Q: The target is large ribosomal subunit protein uL6 from Maridesulfovibrio salexigens.

Target sequence: MSRIGKKPIDIPSGVEVTVGADVVSVKGPKGTITTPVHPMVSFTVADNAVEVKRSGDSRQERAQHGLHRSLLANCIEGVSKGFSKTLEVVGVGYKVNVQGKNIVLNVGFSHPVNYELPAGIEASAEGNTKLTISGVDKQLVGEVAAQLRRVRPPEPYKGKGIKYIDEQIRRKAGKSGK

Starting minibinder sequence: QEEREKEELDDRGSAADLFRDFYEFYEDEDEDDIYEDFFALFSERGLRRMLRDALENMNPDDELMRELARRLRERLAQ

Folding the sequences together gives this model.
Amino acid sequence: MSRIGKKPIDIPSGVEVTVGADVVSVKGPKGTITTPVHPMVSFTVADNAVEVKRSGDSRQERAQHGLHRSLLANCIEGVSKGFSKTLEVVGVGYKVNVQGKNIVLNVGFSHPVNYELPAGIEASAEGNTKLTISGVDKQLVGEVAAQLRRVRPPEPYKGKGIKYIDEQIRRKAGKSGK
Amino acid sequence: QEEREKEELDDRGSAADLFRDFYEFYEDEDEDDIYEDFFALFSERGLRRMLRDALENMNPDDELMRELARRLRERLAQ
């Protein structure tokens, strides 16, 4: 029998997984999220775990199985622990402020940049230079963080811009002398 | 149907993060199959977006994202 993706996904306390015809619904302390049901993939909820199965071993079936197992595991983690990404604003005079669902970036343009957070995403700032984006949807958290970074990506000389907290900026040193 | 599925996946967000999860579950498989199976889930537009995201978020020591980007370039260049 295939061993890939056969390991059940643990369901933490406070999380409920409901398998429907078109979607799997995952409800937990931090909210509710859904992931689609694919015809090649089935789900069995038992005890405190969910098993994700595929109908066969073709390339398409393996791909869909791995995809939908990954999506469901992320839903379960998202509604229980949540996901976050932290950005750092680097540069003299550069700053970030959070006003409810609106993020204000002062990052070297002639005007502040406003970014409206989508539903299900929260933000907080620390010391005007660190911005944390959080939510239950792992891919949405990542996309929001990426969009914010694209407002002013870090430049290679002084490293000014918006970077991920763990990002190593590729710096260009001065030209080598002769 | 399949095209709509790819379009939905293409628009879902960070595929690079999704790939880390996919790769971890398939670690015992032939490595070429892992990449080819994952890429088959996306349209060409989605693969180009995935390459952009991998390159933008690639730290120097992120071997998985570096290899993902290398294989995406090869796939998209053919």
């Amino acid at each position: 029998m295939s061993r890939i993706g056969k390991k059940p996904i643990d369901i933490p306390s406070g999380v409920e997984v409901t398998v429907g015809a078109d979607v799997v619904s995952v409800k937990g302390p931090k909210g509710t999220i859904t992931t689609p049901v694919h015809p090649m993939v089935s789900f069995t909820v038992a005890d405190n775990a969910v098993e994700v199965k595929r109908s066969g071993d073709s390339r398409q079936e393996r791909a869909q199985h791995g995809l939908h197992r990954s999506l469901l595991a992320n839903c379960i983690e998202g509604v229980s622990k949540g996901f976050s990404k932290t950005l750092e604003v680097v540069g003299v005079g550069y700053k970030v402020n959070v006003q409810g669902k609106n993020i204000v970036l002062n990052v070297g343009f002639s005007h502040p940049v406003n970014y409206e957070l989508p539903a299900g995403i929260e933000a907080s700032a620390e010391g005007n230079t660190k911005l944390t984006i959080s939510g239950v949807d792992k891919q949405l958290v990542g996309e929001v963080a990426a969009q914010l970074r694209r407002v002013r990506p870090p430049e290679p000389y002084k490293g000014k811009g918006i970077k991920y907290i763990d990002e190593q900026i590729r710096r260009k040193a001065g030209k080598s002398g002769k | 149907q399949e095209e709509r599925e790819k379009e939905e996946l293409d628009d879902r967000g960070s595929a690079a993060d999704l790939f880390r999860d996919f790769y971890e579950f398939y670690e015992d498989e032939d490595e070429d199959d892992i990449y080819e199976d994952f890429f088959a889930l996306f349209s060409e537009r989605g693969l180009r977006r995935m390459l952009r995201d991998a390159l933008e978020n690639m730290n120097p020591d992120d071997e998985l994202m570096r290899e993902l980007a290398r294989r995406l370039r090869e796939r998209l260049a053919q």

All structures and binding effects here are computed predictions, not experimental findings.

In the first trial, is F22D/F25W predicted to enhance binding to the target?

A: No, it is predicted to reduce binding. Binder F22 rests on the target helix at A63, G66 and L67, and binder F25 lies farther along, against R69, S70 and A73. The small, charged aspartate and the bulky tryptophan only graze the target, so lost nonpolar packing is a likely cause. The starting design remains the template, the best design so far, on which each trial builds.

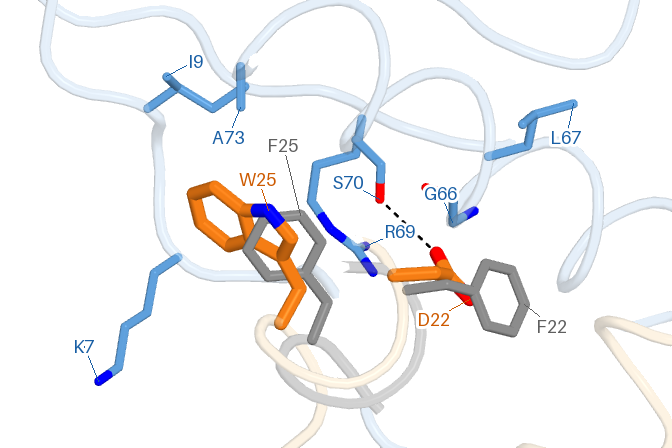
F22D/F25W near target G66, L67, R69 and S70, with old side chains gray, new ones orange and target residues blue. Throughout, dashed lines are the polar contacts of just the one model drawn; a bond that most other predictions lack is treated as absent in the text.

Q: Would R12L/L18Y/L55P hurt how the binder sticks?

A: Yes, it's predicted to hurt badly. In the template, binder R12 and L18 both touch target L71 and Q139, and R12 hydrogen-bonds to that glutamine. The variant cannot be placed reliably on the target. Binder L55 has no lasting target contact, but proline could disrupt its helix, the fourth. Any of the three changes could be responsible.

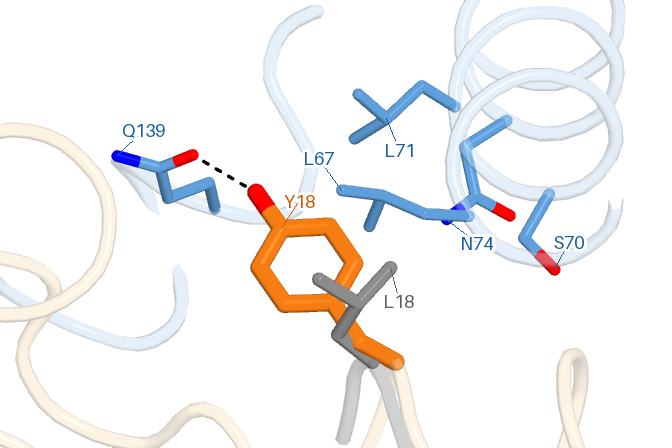
L18Y beside target L67, L71, N74 and Q139.

Q: Is L18I/F25R expected to increase affinity?

A: No; a large decrease is expected. In the binder's second helix, I18 keeps the contact with target Q139 but no longer reaches L67 or L71. Binder R25 still lies against target R69 and S70, but loses A73 and brings a positive charge close to R69. Repulsion and thinner packing may both contribute.

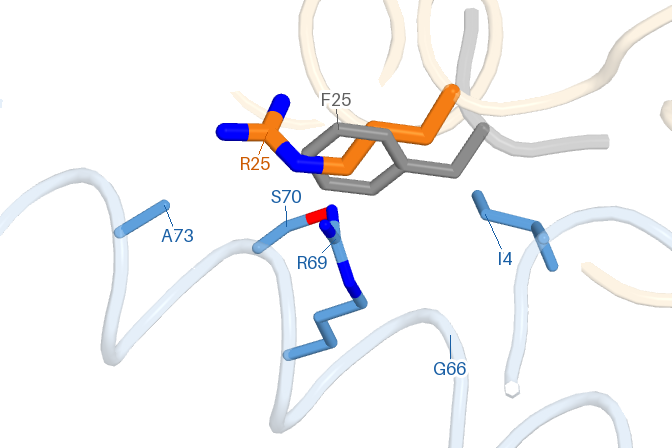
F25R beside target R69, S70 and A73.

Q: Does L9F/D17A/R52Q improve the fit at the interface?

A: No, predicted binding worsens. In the binder's first helix, F9 meets target L67 as leucine did. Binder A17 gives up a salt bridge to target K85, while Q52 removes a positive charge near target R150. The binder also shifts, and its R12 stops packing against target L71 and Q139. Those losses may outweigh any relief from repulsion.

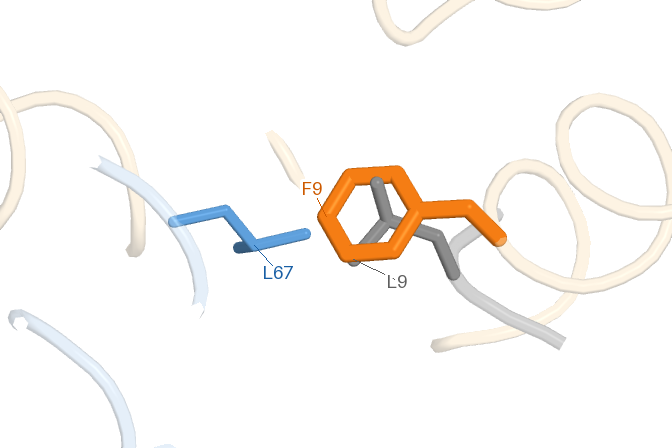
L9F next to target L67.

Q: In your view, does L18G/F25D make the binder stick better?

A: No, it should make binding much worse. No dependable bound arrangement emerges. Glycine removes the side chain that covered target L67, L71 and Q139 and may loosen the binder's second helix, while aspartate replaces the ring lying along target R69, S70 and A73. Together they plausibly strip away too much nonpolar surface.

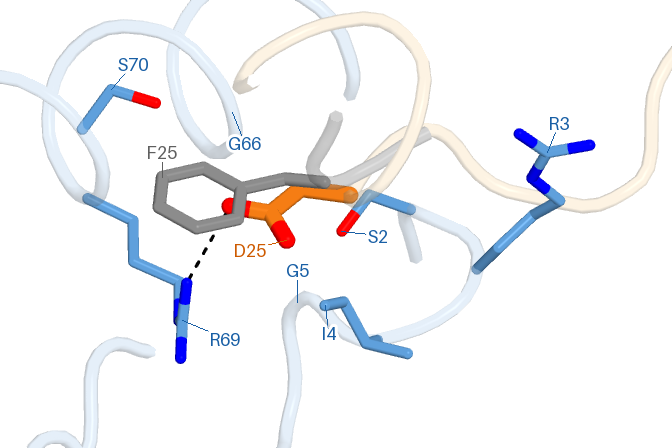
F25D near target G66, R69 and S70.

Q: Tell me plainly whether D17E/M58A helps or harms binding.

A: It helps, in the prediction, and both changes enter the template. Binder E17 keeps the salt bridge to target K85 with a side chain one carbon longer. In a binder loop, A58 loses the backbone hydrogen bond that methionine made to target R170, while neighboring N59 gains packing against target Q168. Glutamate's reach may suit the bridge, but the contacts do not clearly explain the gain.

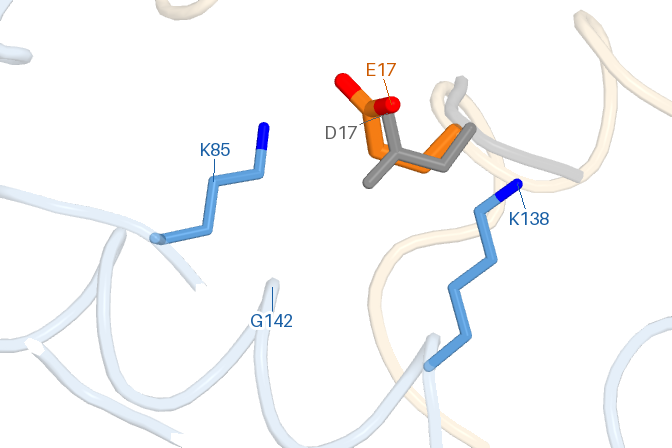
D17E with target K85, K138 and G142.

Q: Does the E27Q/R52K variant enhance binding?

A: No, predicted binding is essentially unaltered, so the template stays. Binder position 27 only brushes the start of the target chain with either residue. Lysine at binder position 52 keeps a positive charge beside target R150, presumably preserving the repulsion. Elsewhere, binder Y26 trades contact with target R62 for H65 and G66.

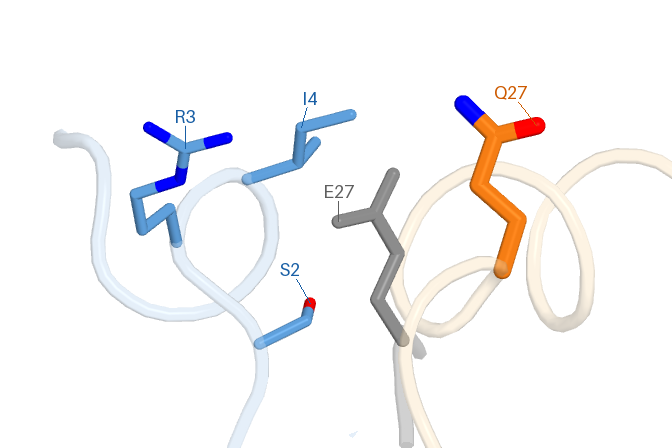
E27Q near target S2, R3 and I4.

Q: Would E27P/N59S hurt the binder's hold on the target?

A: Yes, it's predicted to hurt. Binder N59 hydrogen-bonds to the backbone of a target loop at D166 and Q168 and nestles against E167 and Q168. The shorter serine keeps none of this. That loss is a plausible cause, although binder P27, which only skims the target, could also constrain its own loop.

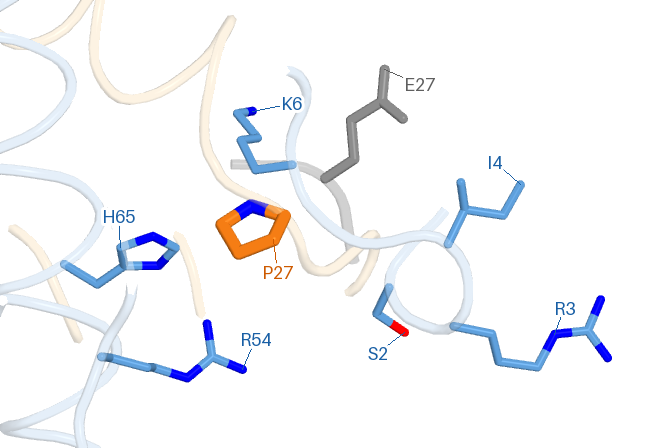
E27P near target K6, R54 and H65.

Q: Is F22K/R52Q expected to raise affinity?

A: No; a steep drop is expected. The variant finds no convincing position on the target. Lysine puts a charge where binder F22 covered target A63, G66 and L67, a patch with no acidic side chain to pair with it. That seems the likelier problem, but replacing binder R52, which leans on target R150, may matter too.

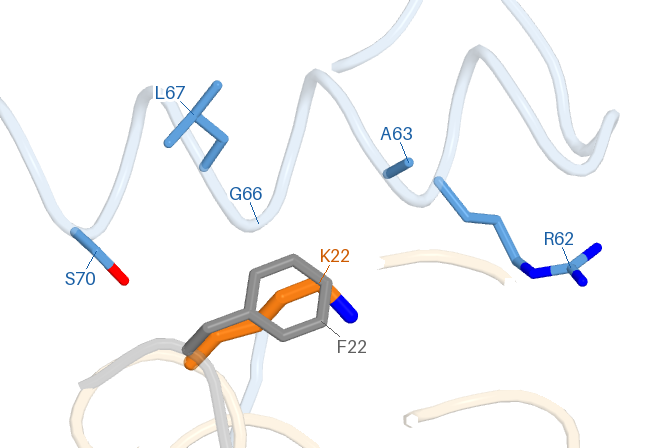
F22K beside target A63, G66 and L67.

Q: Does L9A/F22I make the two surfaces more complementary?

A: No, modelled binding worsens. Binder A9 no longer reaches target L67, and binder I22 keeps target G66 and L67 but loses A63. The salt bridge from binder E17 to target K85 also goes. Both new side chains are nonpolar, which suggests that size and shape matter here as well.

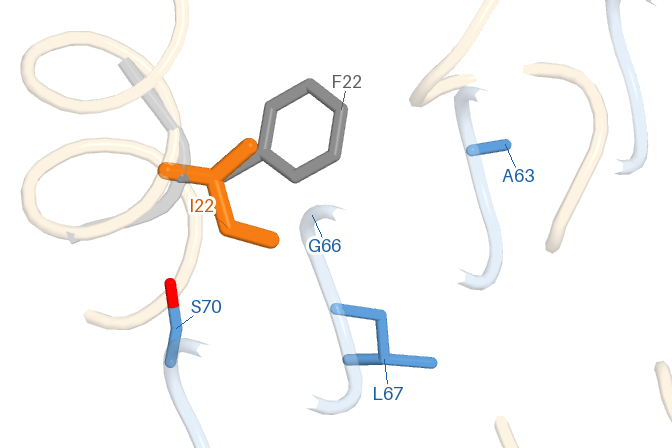
F22I against target A63, G66, L67 and S70.

Q: Would you say L18I/F22Y makes the binder stick better?

A: No, predicted binding stays roughly where it was, and neither change is kept. Binder I18 touches target L67, L71 and Q139 as leucine does. Binder Y22 preserves the ring's packing against target A63, G66 and L67, and its backbone hydrogen-bonds to target S70. Either ring seems acceptable. The tolerance of I18 also points toward F25R in the earlier L18I/F25R trial, though the template differed.

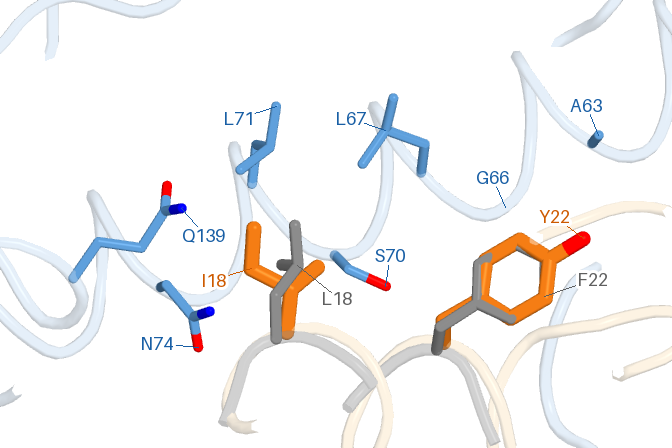
L18I/F22Y with target A63, L67, S70, L71 and Q139.

Q: Put plainly, does S14K/L41D help or harm?

A: It harms predicted binding severely. In the template, binder L41 on the third helix sits against target A63, Q64 and L67, while binder S14 lightly touches target Q139, G142 and E143. The variant gives no trustworthy complex to inspect. Burying aspartate against that largely nonpolar patch would be costly, but the lysine could share the blame.

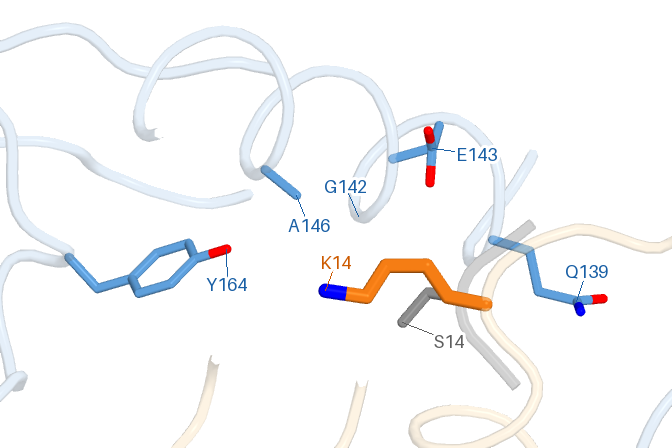
S14K near target Q139, G142 and E143.

Q: Does Y26D/E27D enhance binding to the target?

A: No, it reduces computed binding. Binder D27 gains a salt bridge to target R54, but D26 loses the tyrosine's packing against target R62. Binder F25 also loses a backbone hydrogen bond with target G5, and binder E36 its bridge to target R59. The new charge pair apparently cannot make up the difference.

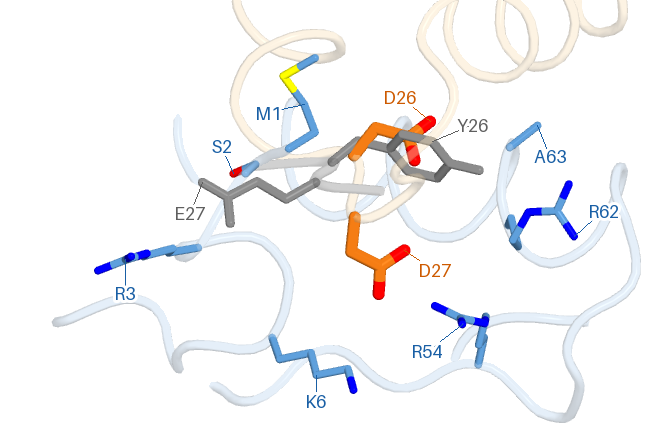
Y26D/E27D with target S2, R54 and R62.

Q: Would S14N/A40S hurt how the binder sticks?

A: No, it's actually predicted to help, and both changes join the template. Where serine made only glancing contact, binder N14 settles against target Q139 and G142, with a hydrogen bond from its backbone to target E143. The backbone of binder G13 gains one to target Q139. Binder S40 meets target R59, whereas alanine had no stable partner. A closer fit at either site could explain the gain.

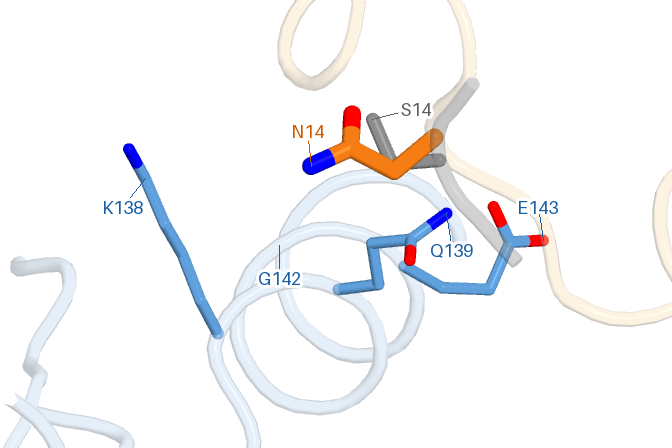
S14N beside target Q139, G142 and E143.

Q: Is D33E/D37N/S43N expected to increase affinity?

A: Yes, an increase is expected, and this becomes the template. Binder E33 pairs with target R62, where aspartate paired with R59. Binder N37 gives up salt bridges to both arginines but stays against target A63, and position 43 makes no persistent contact either way. Binder Y26 and E27 gain packing against target R62. A better arrangement around that arginine may offset the lost bridges, though no single change can be credited.

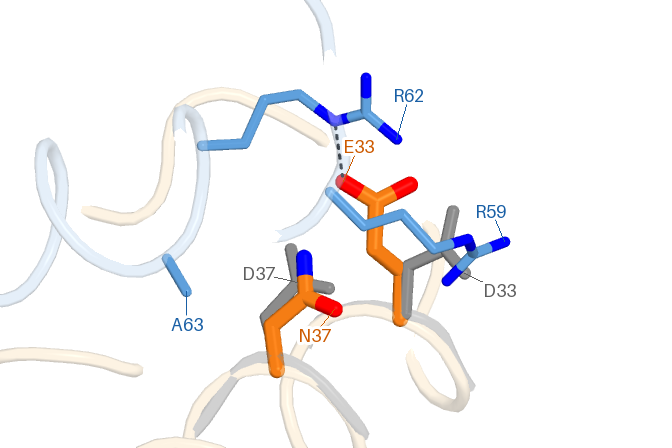
D33E/D37N with target R59, R62 and A63.

Q: Does N14S/E27M improve complementarity?

A: No, predicted binding worsens sharply. Going back to serine at binder position 14 loses the snug contact with target Q139 and G142. Binder E27 in this template bridges to target R54 and lies against K6 and R62, whereas uncharged methionine merely brushes target I4. The binder shifts, and its R12 and G13 lose their hydrogen bonds to target Q139. Two anchoring sites appear to weaken at once.

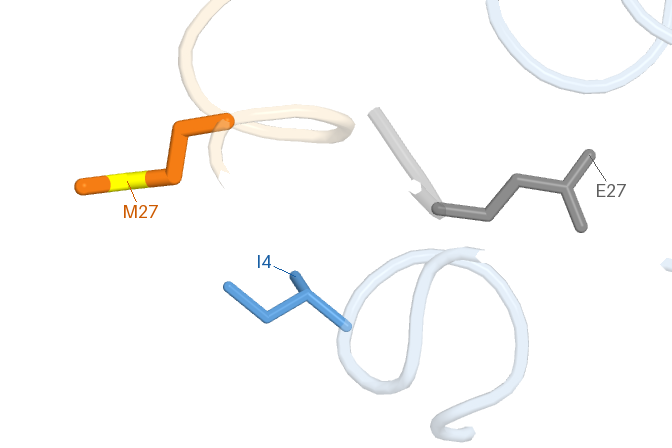
E27M near target I4, with the old binder laid onto the new pose.

Q: Do you think R12V/E27S/E33R makes the binder stick better?

A: No, it is predicted to make binding far worse. Binder V12 still touches target Q139, but its side chain cannot hydrogen-bond. Binder S27 loses the salt bridge to target R54, and R33 puts a positive charge beside target R62, where glutamate offered attraction. Each change removes a polar interaction, so all three may contribute.

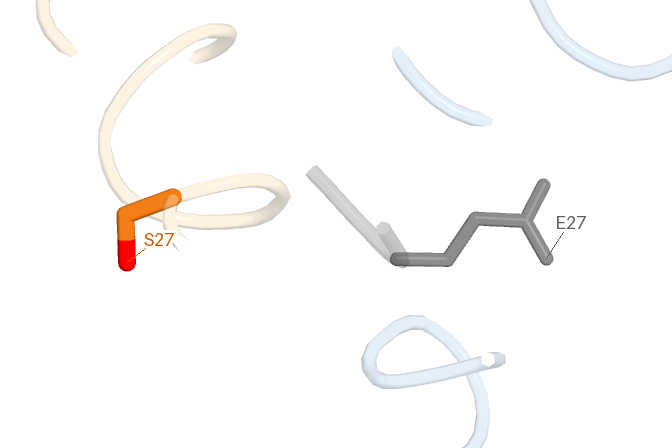
E27S, with the old binder laid onto the new pose and no target residue close enough to draw.

Q: Tell me whether L9Y/E17D helps or harms.

A: It harms, and the predicted loss is large. Binder Y9 reaches target L71 as well as L67, but binder E5 loses its hydrogen bond to target H38, and binder R12 its hold on target Q139. Position 17 has only faint contact with target K85 either way. Since R12 also lost packing in the trial containing L9F, a ring at position 9 may unsettle the first helix, though neither trial isolates it.

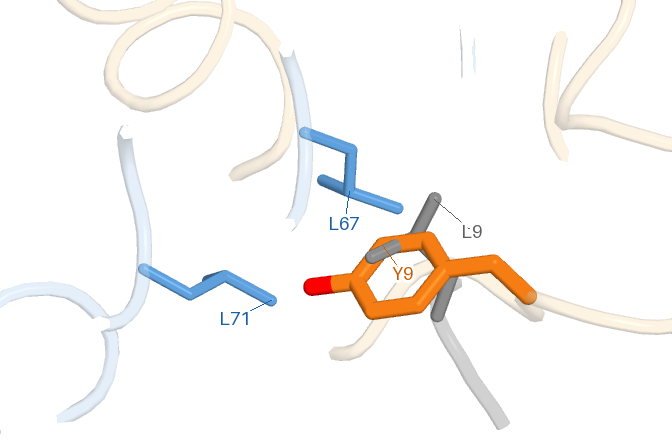
L9Y beside target L67 and L71.

Q: Which design comes out best overall?

A: The template carrying S14N/D17E/D33E/D37N/A40S/S43N/M58A. It is predicted to bind far better than the starting design, and its interface is modelled with confidence.

Final sequence: QEEREKEELDDRGNAAELFRDFYEFYEDEDEDEIYENFFSLFNERGLRRMLRDALENANPDDELMRELARRLRERLAQ

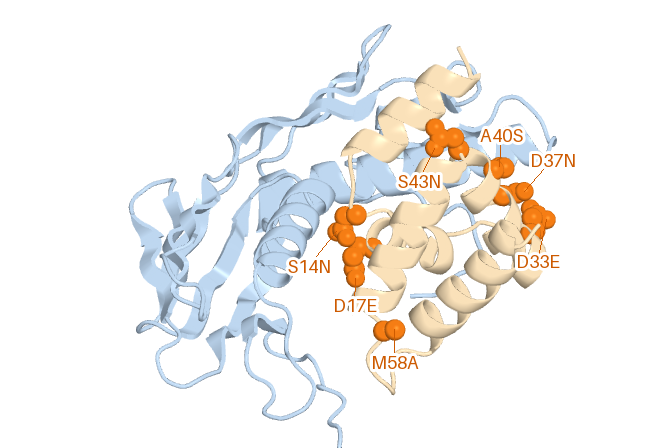
The whole final complex, with the target pale blue, the binder pale orange and side chains that differ from the start as orange spheres.

Q: What does this target want from a binder?

A: The predictions favor nonpolar cover for the target helix around A63, G66, L67 and R69. The binder supplies it with leucines at 9 and 41, phenylalanine or tyrosine at 22, and phenylalanine at 25. Near target Q139, they favor leucine or possibly isoleucine at binder position 18, hydrogen bonds from R12 and the G13 backbone, and asparagine at 14.

Around that core, the favored design meets the target's positive charges with acids: binder D21 with target K138, E27 with R54, E33 with R62, and D53 and E56 with R150. Binder Y26 rests on target R62, and binder N59 holds the target backbone at Q168. Extra salt bridges are not automatically better, as neutral N37 in the binder suggests.

The predictions argue against charged or much smaller residues at the binder's nonpolar positions, rings at 9, positive charges facing target R62 or R69, and changes that loosen the contacts with target Q139. Because every trial combines changes, these preferences for single positions remain inferences.